A binder for this cupin domain-containing protein from Halobacteria faces a mixed chemical problem: the site combines nonpolar side chains, acidic residues and the backbone groups of an exposed strand. Covering the first is generally favorable, while covering the others costs them their water.

Target sequence: MGTNTSSLGNFSRRTVLKAGAAASGAIALSASATADDEDETDVDEPDGFEVTVVAEHAPFPDEVAATFDVTYDDAEDPITVNLEDASTVVLAEAVWEEGARSGWHRHPGMSIVRMLEGEIDHTMEDDCVSRTYEAGDAWIDPGHIHKADSEDGAVASVTFLGIPDGEPATEWVEPVDC

Starting binder, 72 residues: GKEYEYTELLSPKVEATLKYRDSDDPEKLARRLSKAQFLAEQAKEVLESKNKAKEVTVRIEDNVEVTVRKIQ

The two are predicted to dock like this:
């Protein structure tokens, strides 16, 4: 029995790209700016920040645990990310309008972010240090509670790793008091 | 199982060292090695950017590890 699902799959690549690249601003994933409205008065809602899925992938049939240690020039201790299941990959585009705020949020997995246009200021609850990333920069976002803001607007390519299938990629939380 | 170590230049500025152990399930090992290669390429892009990262180590389960580092 053949296992060629590309000819029988639910979505073609053209269909996924059209939906994600339509630039309609519509967010199809639970990871988008669709914060949980059940307790909307307490969460740090995004403003001018949208994430659009470009491609969904499930490249591995097995659960695969992974640990990332990232060592920086100006630090002796690595930043460690533990993914209980690094089997999923989601490709997305993040867009900040001028003056945009992502709101404080977290992810159940991590991401690799590549700045394509503009710049953002990224702050993590871990240390409350604001770091500026501009076009040409890339970094690892551990998915801990964080925010990213842009004064002049920005665009980034995002590769999410370890987001559980069928679960939201983003959980908005109350603002962190840095 | 037998252990292997292999170092390769990914670019003029970045090298990677792959370590892995033989497995009773060679197809599963092959998939983990493929994942390690994919993640090493992602780490290479981070390390070649303007940020200050100098090394990324990815451990997949208990039997595959890849370390990607800048060549100073």
């Amino acid at each position: 029995m053949g296992t060629n699902t590309s000819s029988l799959g639910n979505f073609s690549r053209r269909t996924v790209l059209k939906a994600g690249a339509a630039a309609s601003g519509a967010i199809a994933l639970s990871a988008s700016a669709t914060a949980d409205d059940e307790d909307e008065t307490d969460v740090d809602e995004p403003d001018g920040f949208e994430v659009t899925v470009v491609a969904e992938h499930a490249p591995f049939p097995d659960e695969v645990a992974a640990t990332f240690d990232v060592t920086y020039d100006d630090a002796e201790d690595p930043i460690t990310v533990n993914l209980e299941d690094a089997s999923t990959v989601v490709l997305a585009e993040a867009v900040w309008e001028e003056g945009a705020r992502s709101g404080w949020h977290r992810h159940p997995g991590m991401s690799i972010v590549r700045m394509l246009e503009g710049e953002i200021d990224h702050t993590m609850e871990d240390d409350c240090v604001s770091r500026t990333y501009e076009a040409g920069d890339a970094w690892i976002d551990p998915g801990h509670i964080h925010k990213a803001d842009s004064e002049d607007g920005a665009v980034a390519s995002v590769t999410f790793l370890g987001i559980p299938d069928g679960e939201p990629a983003t959980e908005w939380v109350e603002p962190v008091d840095c | 199982g037998k252990e292997y170590e292999y170092t390769e230049l990914l670019s003029p500025k970045v090298e990677a060292t792959l370590k892995y152990r033989d497995s009773d399930d060679p197809e599963k090992l092959a998939r983990r090695l493929s994942k390690a290669q994919f993640l090493a390429e992602q780490a290479k892009e981070v390390l070649e950017s303007k940020n200050k990262a100098k090394e990324v180590t990815v451990r997949i389960e208990d039997n595959v590890e890849v370390t990607v580092r800048k060549i100073q």

Every structure and binding effect here is computed, not measured. Each step mutates the baseline, the best design so far, which stays unless replaced. Mutated residues belong to the binder; the partners they contact belong to the target.

Step 1. In the binder's helix, Glu45 forms a salt bridge with Arg114 and Val46 packs against Ala138 and Trp139. In its third strand, Lys54 contacts Thr71, Tyr72 and Asp73. What does E45D+V46K+K54M do?

Prediction: The variant ranks far worse, with no reliable pose. Burying a charge at position 46 is a plausible cause, though the mutations are not separated.

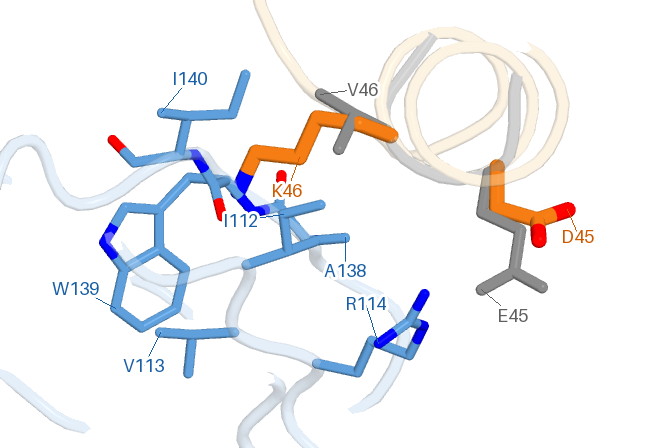
V46K and E45D, laid onto the earlier pose near target Arg114, Ala138 and Trp139, with old side chains gray, new ones orange and target residues blue. These views use one predicted model apiece and draw its polar contacts as dashes; some don't hold up in repeat predictions, and the text doesn't count them.

Step 2. Helix residue Arg31 pairs with Asp62, while Gln42 touches Ile112 and hydrogen-bonds to Arg114. With Lys54 again beside Thr71 to Asp73, how does R31H+Q42F+K54L fare?

Prediction: It is predicted to be tolerated, without gain. His31 loses the salt bridge, Phe42 meets Ile112 and Thr159, and Leu54 keeps the backbone bond to Thr71. Added packing may offset the lost polar contacts.

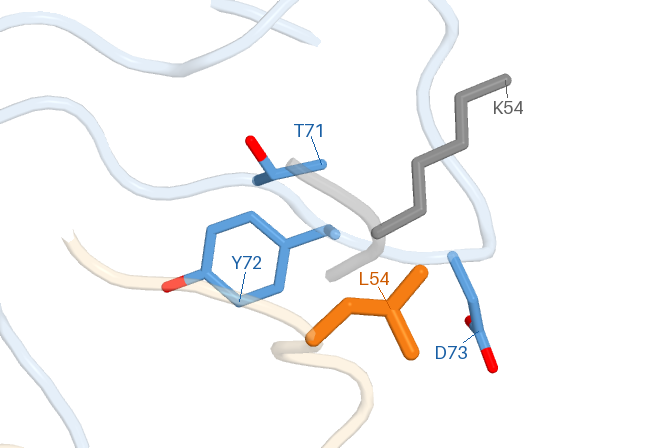
K54L beside target Thr71, Tyr72 and Asp73.

Step 3. Helix residue Lys35 touches Phe60 and Ala86, loop residue Lys50 pairs with Glu134, and strand residue Thr57 bonds to Asp69, backbone to backbone. What follows from K35I+K50I+T57P?

Prediction: Computed binding goes down sharply, and no dependable pose emerges. Proline lacks an amide hydrogen, so it probably disrupts the strand pairing.

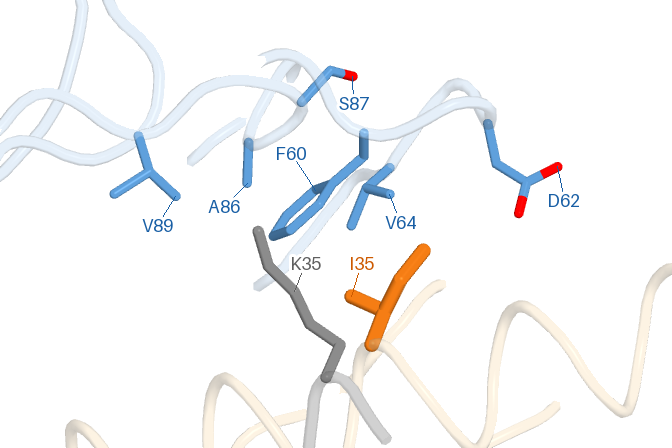
K35I near target Phe60, Val64 and Ala86.

Step 4. Starting from those same contacts, what about K35L+K50Q+T57I?

Prediction: The modelled interface improves, making this the baseline. Leu35 packs on Phe60, Gln50 trades the salt bridge for a bond from its backbone to Asp137, and Ile57 preserves the pairing. Elsewhere, binder Lys70 gains a salt bridge with Asp73. Leucine plausibly suits its nonpolar neighbor, and isoleucine favors strands.

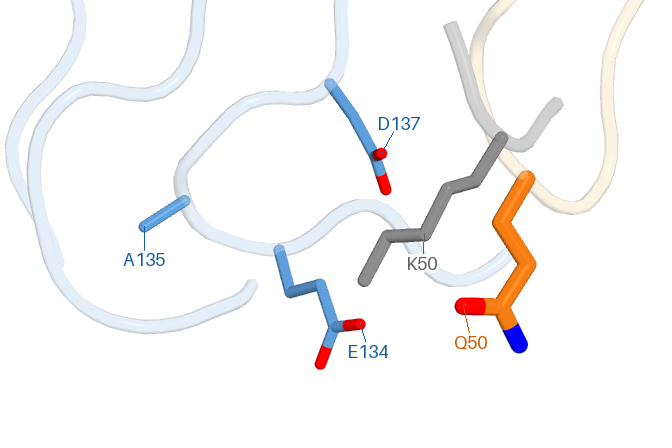
K50Q near target Glu134 and Asp137.

Step 5. Gln50 bonds to Asp137, and strand residue Val56 rests on Val70 and Ile140. How does Q50K+V56I compare?

Prediction: It ranks worse. Lys50 regains Glu134, but the pose shifts, Ile56 and binder Val46 lose Ile140, and binder Lys70 loses Asp73. The larger side chain at 56 may fit poorly.

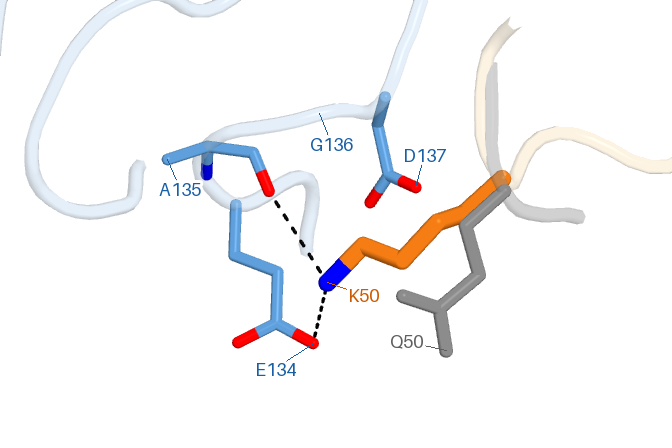
Q50K near target Glu134 and Asp137, with the old binder laid onto the new pose.

Step 6. Helix residues Lys28 and Arg31 both meet Asp62, and loop residue Ala53 touches Tyr72. What is the effect of K28F+R31S+A53G?

Prediction: The predicted effect is negative. Phe28 stays against Asp62, Ser31 hydrogen-bonds to it, and binder Arg32 takes over the salt bridge. Gly53 only grazes Tyr72. Lost packing there, or less positive charge beside Asp62, could be responsible.

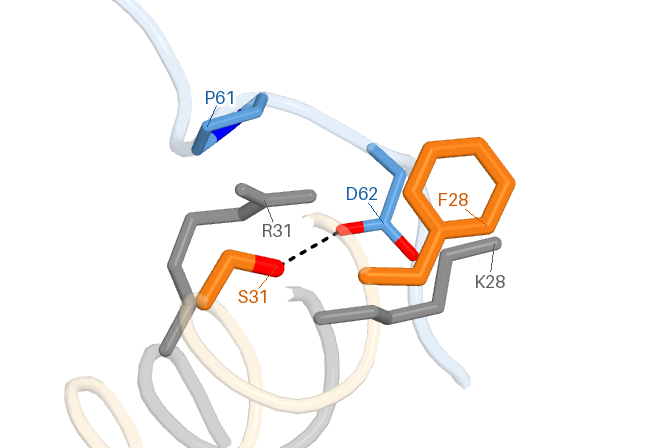
R31S and K28F beside target Pro61 and Asp62.

Step 7. Helix residue Ala43 has no lasting partner, and loop residue Asn51 only brushes Tyr133. What does A43L+N51S bring?

Prediction: Computed binding goes up, and both mutations are kept. Leu43 reaches Ile140, which binder Val56 releases, and Ser51 bonds to Tyr133 through its backbone. Longer nonpolar reach and a better-seated loop could each contribute.

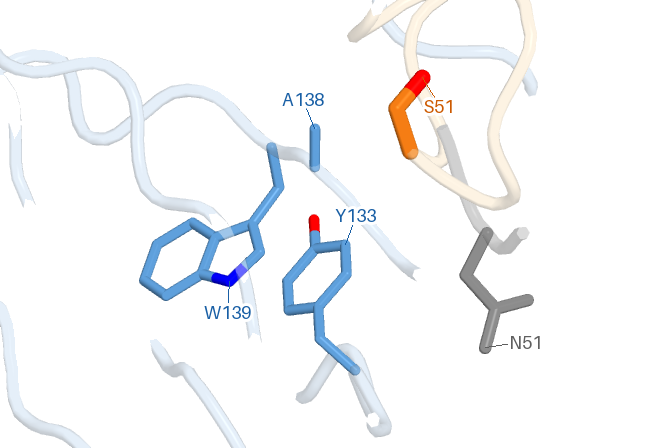
N51S near target Tyr133, Ala138 and Trp139, with the old binder laid onto the new pose.

Step 8. Helix residue Phe38 touches Val16. In the loop, Gln50 grazes Tyr133 and Asp137, while Lys52 lies against Arg131 and Tyr133 and bonds to the Asp73 backbone. Where does F38W+Q50K+K52G rank?

Prediction: It ranks better and becomes the baseline. Trp38 packs on Leu161, Gly52 keeps the backbone bond, and Lys50 makes little contact. The larger ring may fill nonpolar space, and removing Lys52 may relieve repulsion from Arg131.

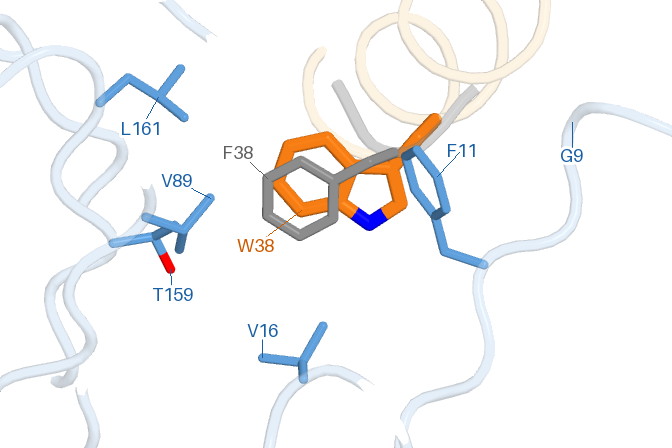
F38W near target Val16, Thr159 and Leu161.

Step 9. Helix residue Ser34 lacks a steady partner, and loop residue Glu61 hydrogen-bonds to the Ala65 backbone. What does S34W+E61L change?

Prediction: Computed binding stays about level. Trp34 reaches Phe60, while Leu61 adds Val64 and retains only the backbone-to-backbone bond. Extra packing may merely repay the lost side-chain bond.

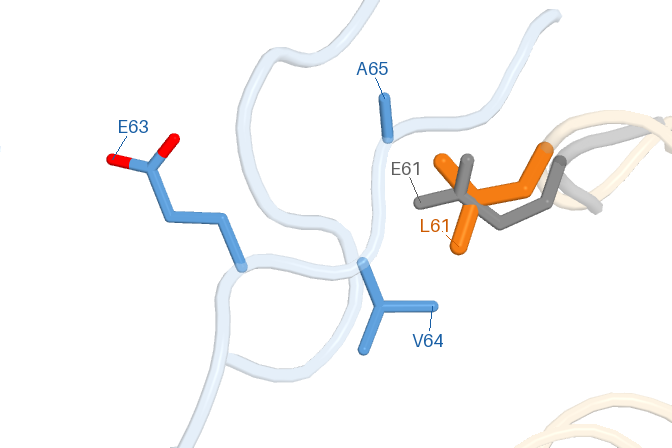
E61L beside target Val64 and Ala65.

Step 10. Leu43 touches Ile140, Val46 sits against Ala138, Trp139 and Ile140, and strand residue Glu55 pairs with the Thr71 backbone. How does L43A+V46I+E55M fare?

Prediction: It is predicted to be severely damaging. Ala43 loses Ile140, Ile46 adds Ile112, and Met55 keeps the pairing. Crowding at 46 is possible, but the contacts do not explain so large a drop.

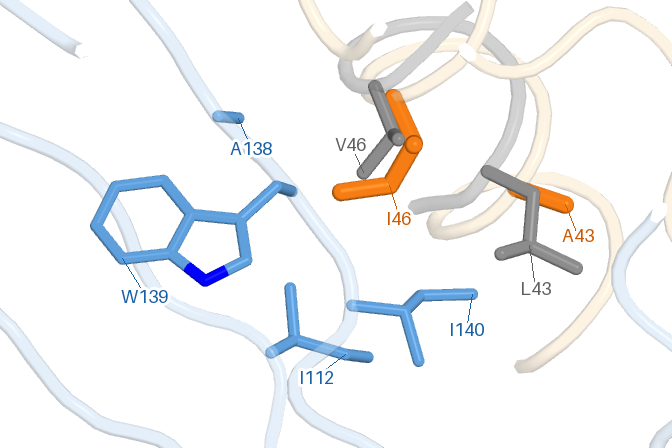
V46I and L43A near target Ile112, Trp139 and Ile140.

Step 11. Leu18, in the second strand, has no steady partner; Leu35 now touches Val64, and Leu43 meets Ile140. What comes of L18F+L35I+L43I?

Prediction: The ranking hardly moves. Phe18 stays off the target, Ile35 adds Phe60, and Ile43 loses Ile140. That lost contact alone therefore seems insufficient to explain step 10.

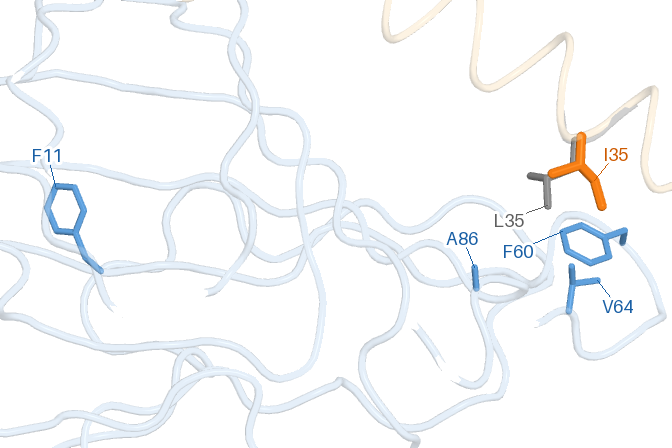
L35I near target Phe60 and Val64.

Step 12. Leu35 contacts Val64, Trp38 contacts Leu161, and Lys54 lies along Thr71 to Asp73. What does L35M+W38F+K54M do?

Prediction: The modelled interface deteriorates. Met35 adds Phe60, Phe38 exchanges Leu161 for Phe60, and Met54 keeps its backbone bond but packs only on Asp73. Binder Lys70 loses its salt bridge. The smaller ring or the missing charge could matter.

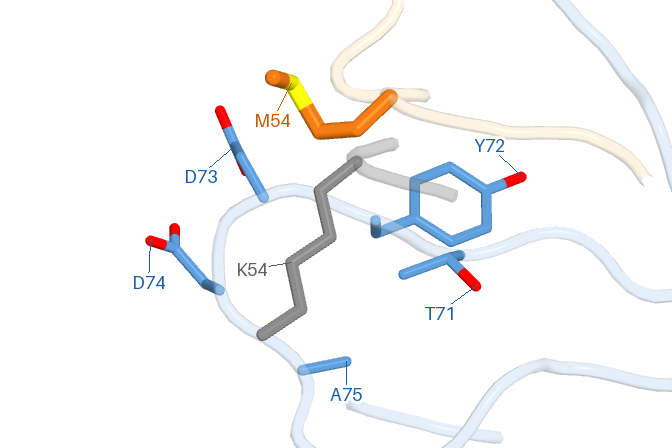
K54M beside target Thr71, Tyr72 and Asp73.

Step 13. Leu35 touches Val64, helix residue Leu39 rests on Phe68, and Ser51 meets Tyr133 and Trp139. How does L35M+L39Q+S51G compare?

Prediction: It is predicted to be tolerated. Met35 adds Phe60 and Ser87, Gln39 only skims Phe68, and the Gly51 backbone bonds to Asp73 and Tyr133. Gains and losses may cancel, and Met35 becomes a weaker suspect for step 12.

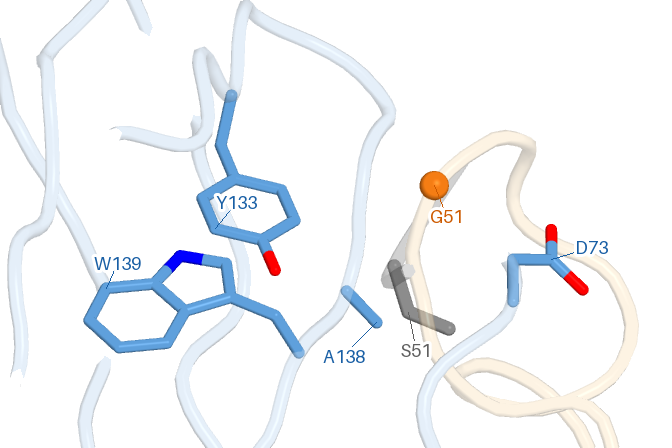
S51G near target Asp73, Tyr133 and Trp139.

Step 14. Arg31 and Glu45 form salt bridges with Asp62 and Arg114, respectively, and Leu35 touches Val64. What is the effect of R31K+L35F+E45I?

Prediction: The predicted effect is neutral. Both bridges disappear, Lys31 meets Pro61, and Phe35 spans Phe60, Val64 and Ala86. Either the bridges contribute little or the ring compensates.

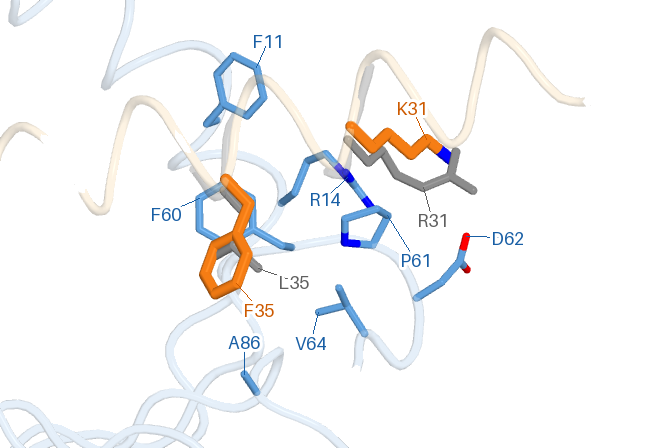
L35F and R31K near target Phe60, Asp62 and Val64.

Step 15. Tyr6, in the first strand, and Gln37, in the helix, have no lasting partners; Glu55 pairs with Thr71. What follows from Y6L+Q37D+E55D?

Prediction: It ranks about the same. Leu6 remains uninvolved, Asp37 touches Val16, and Asp55 adds a hydrogen bond to Thr71. These are probably peripheral changes that leave the pairing intact.

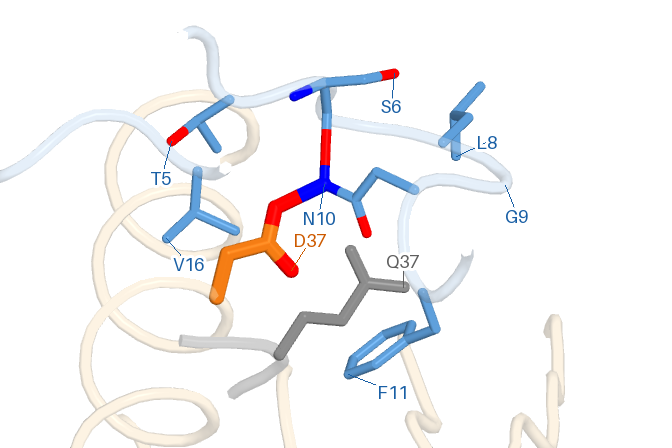
Q37D near target Phe11 and Val16.

Step 16. Gln37 has no steady contact, loop residue Ser49 hydrogen-bonds to the Ala138 backbone, and Ala53 touches Tyr72. How does Q37W+S49N+A53K fare?

Prediction: Computed binding goes down. Trp37 finds no partner, and Asn49 bonds to Gly136 instead. Lys53 reaches among Val70, Tyr72, Trp139 and Ile140 and bonds to Tyr133, which may not repay burying its charge.

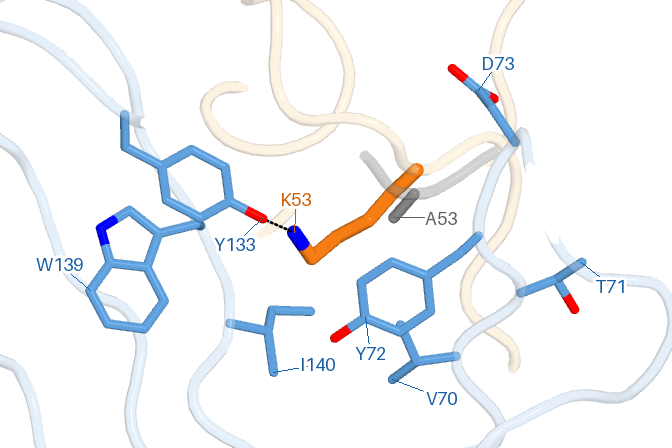
A53K among target Val70, Tyr72, Tyr133, Trp139 and Ile140.

Step 17. Tyr6 and helix residue Ala30 make no steady contact, while Leu39 packs on Phe68. What does Y6W+A30I+L39F bring?

Prediction: Computed binding is essentially unchanged. Trp6 and Ile30 stay clear of the target, and Phe39 adds Ala86 and Leu161, apparently fitting without net benefit.

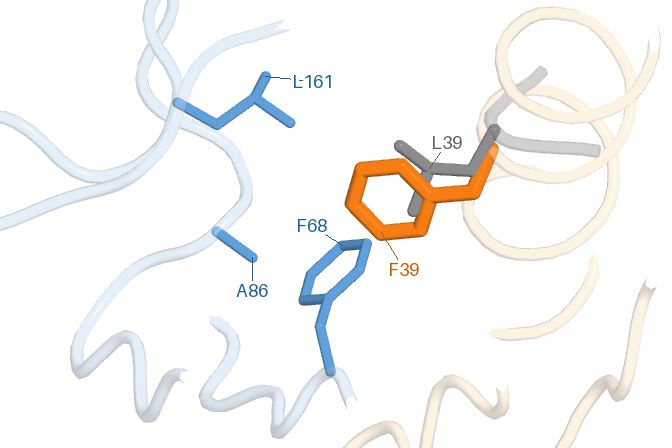
L39F near target Phe68, Ala86 and Leu161.

The best design comes from step 8. It carries K35L+F38W+A43L+N51S+K52G+T57I, with Lys50 restored, and ranks far better than the start, with a confidently predicted interface.

Final sequence: GKEYEYTELLSPKVEATLKYRDSDDPEKLARRLSLAQWLAEQLKEVLESKSGAKEVIVRIEDNVEVTVRKIQ

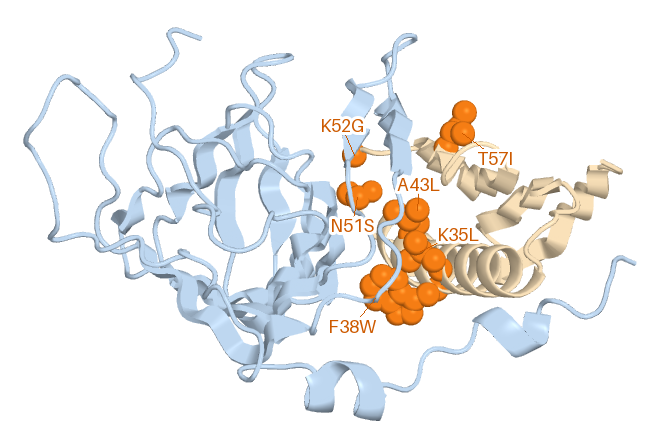
The final complex, with the target pale blue, the binder pale orange and side chains that differ from the start as orange spheres.

The predictions favor a binder whose residues 52 to 61 pair, backbone to backbone, with target Ala65 to Asp73. Several side chains along this stretch can vary, but proline at 57 is best avoided.

Beside that strand, they favor a largely nonpolar helix face: a hydrophobic residue at 35 near target Phe60 and Val64, tryptophan at 38 against Leu161, leucine or phenylalanine at 39 against Phe68, and leucine at 43 against Ile140. Binder positions 46 and 56 seem best left as valine. The connecting loop does well with small residues: serine at 49, serine or glycine at 51, glycine at 52 and alanine at 53.

Designs with lysine at 46 or 53, or isoleucine at 46 or 56, all rank lower, while the salt bridges to target Asp62 and Arg114 appear replaceable. Because mutations always come in groups, these individual preferences remain inferences.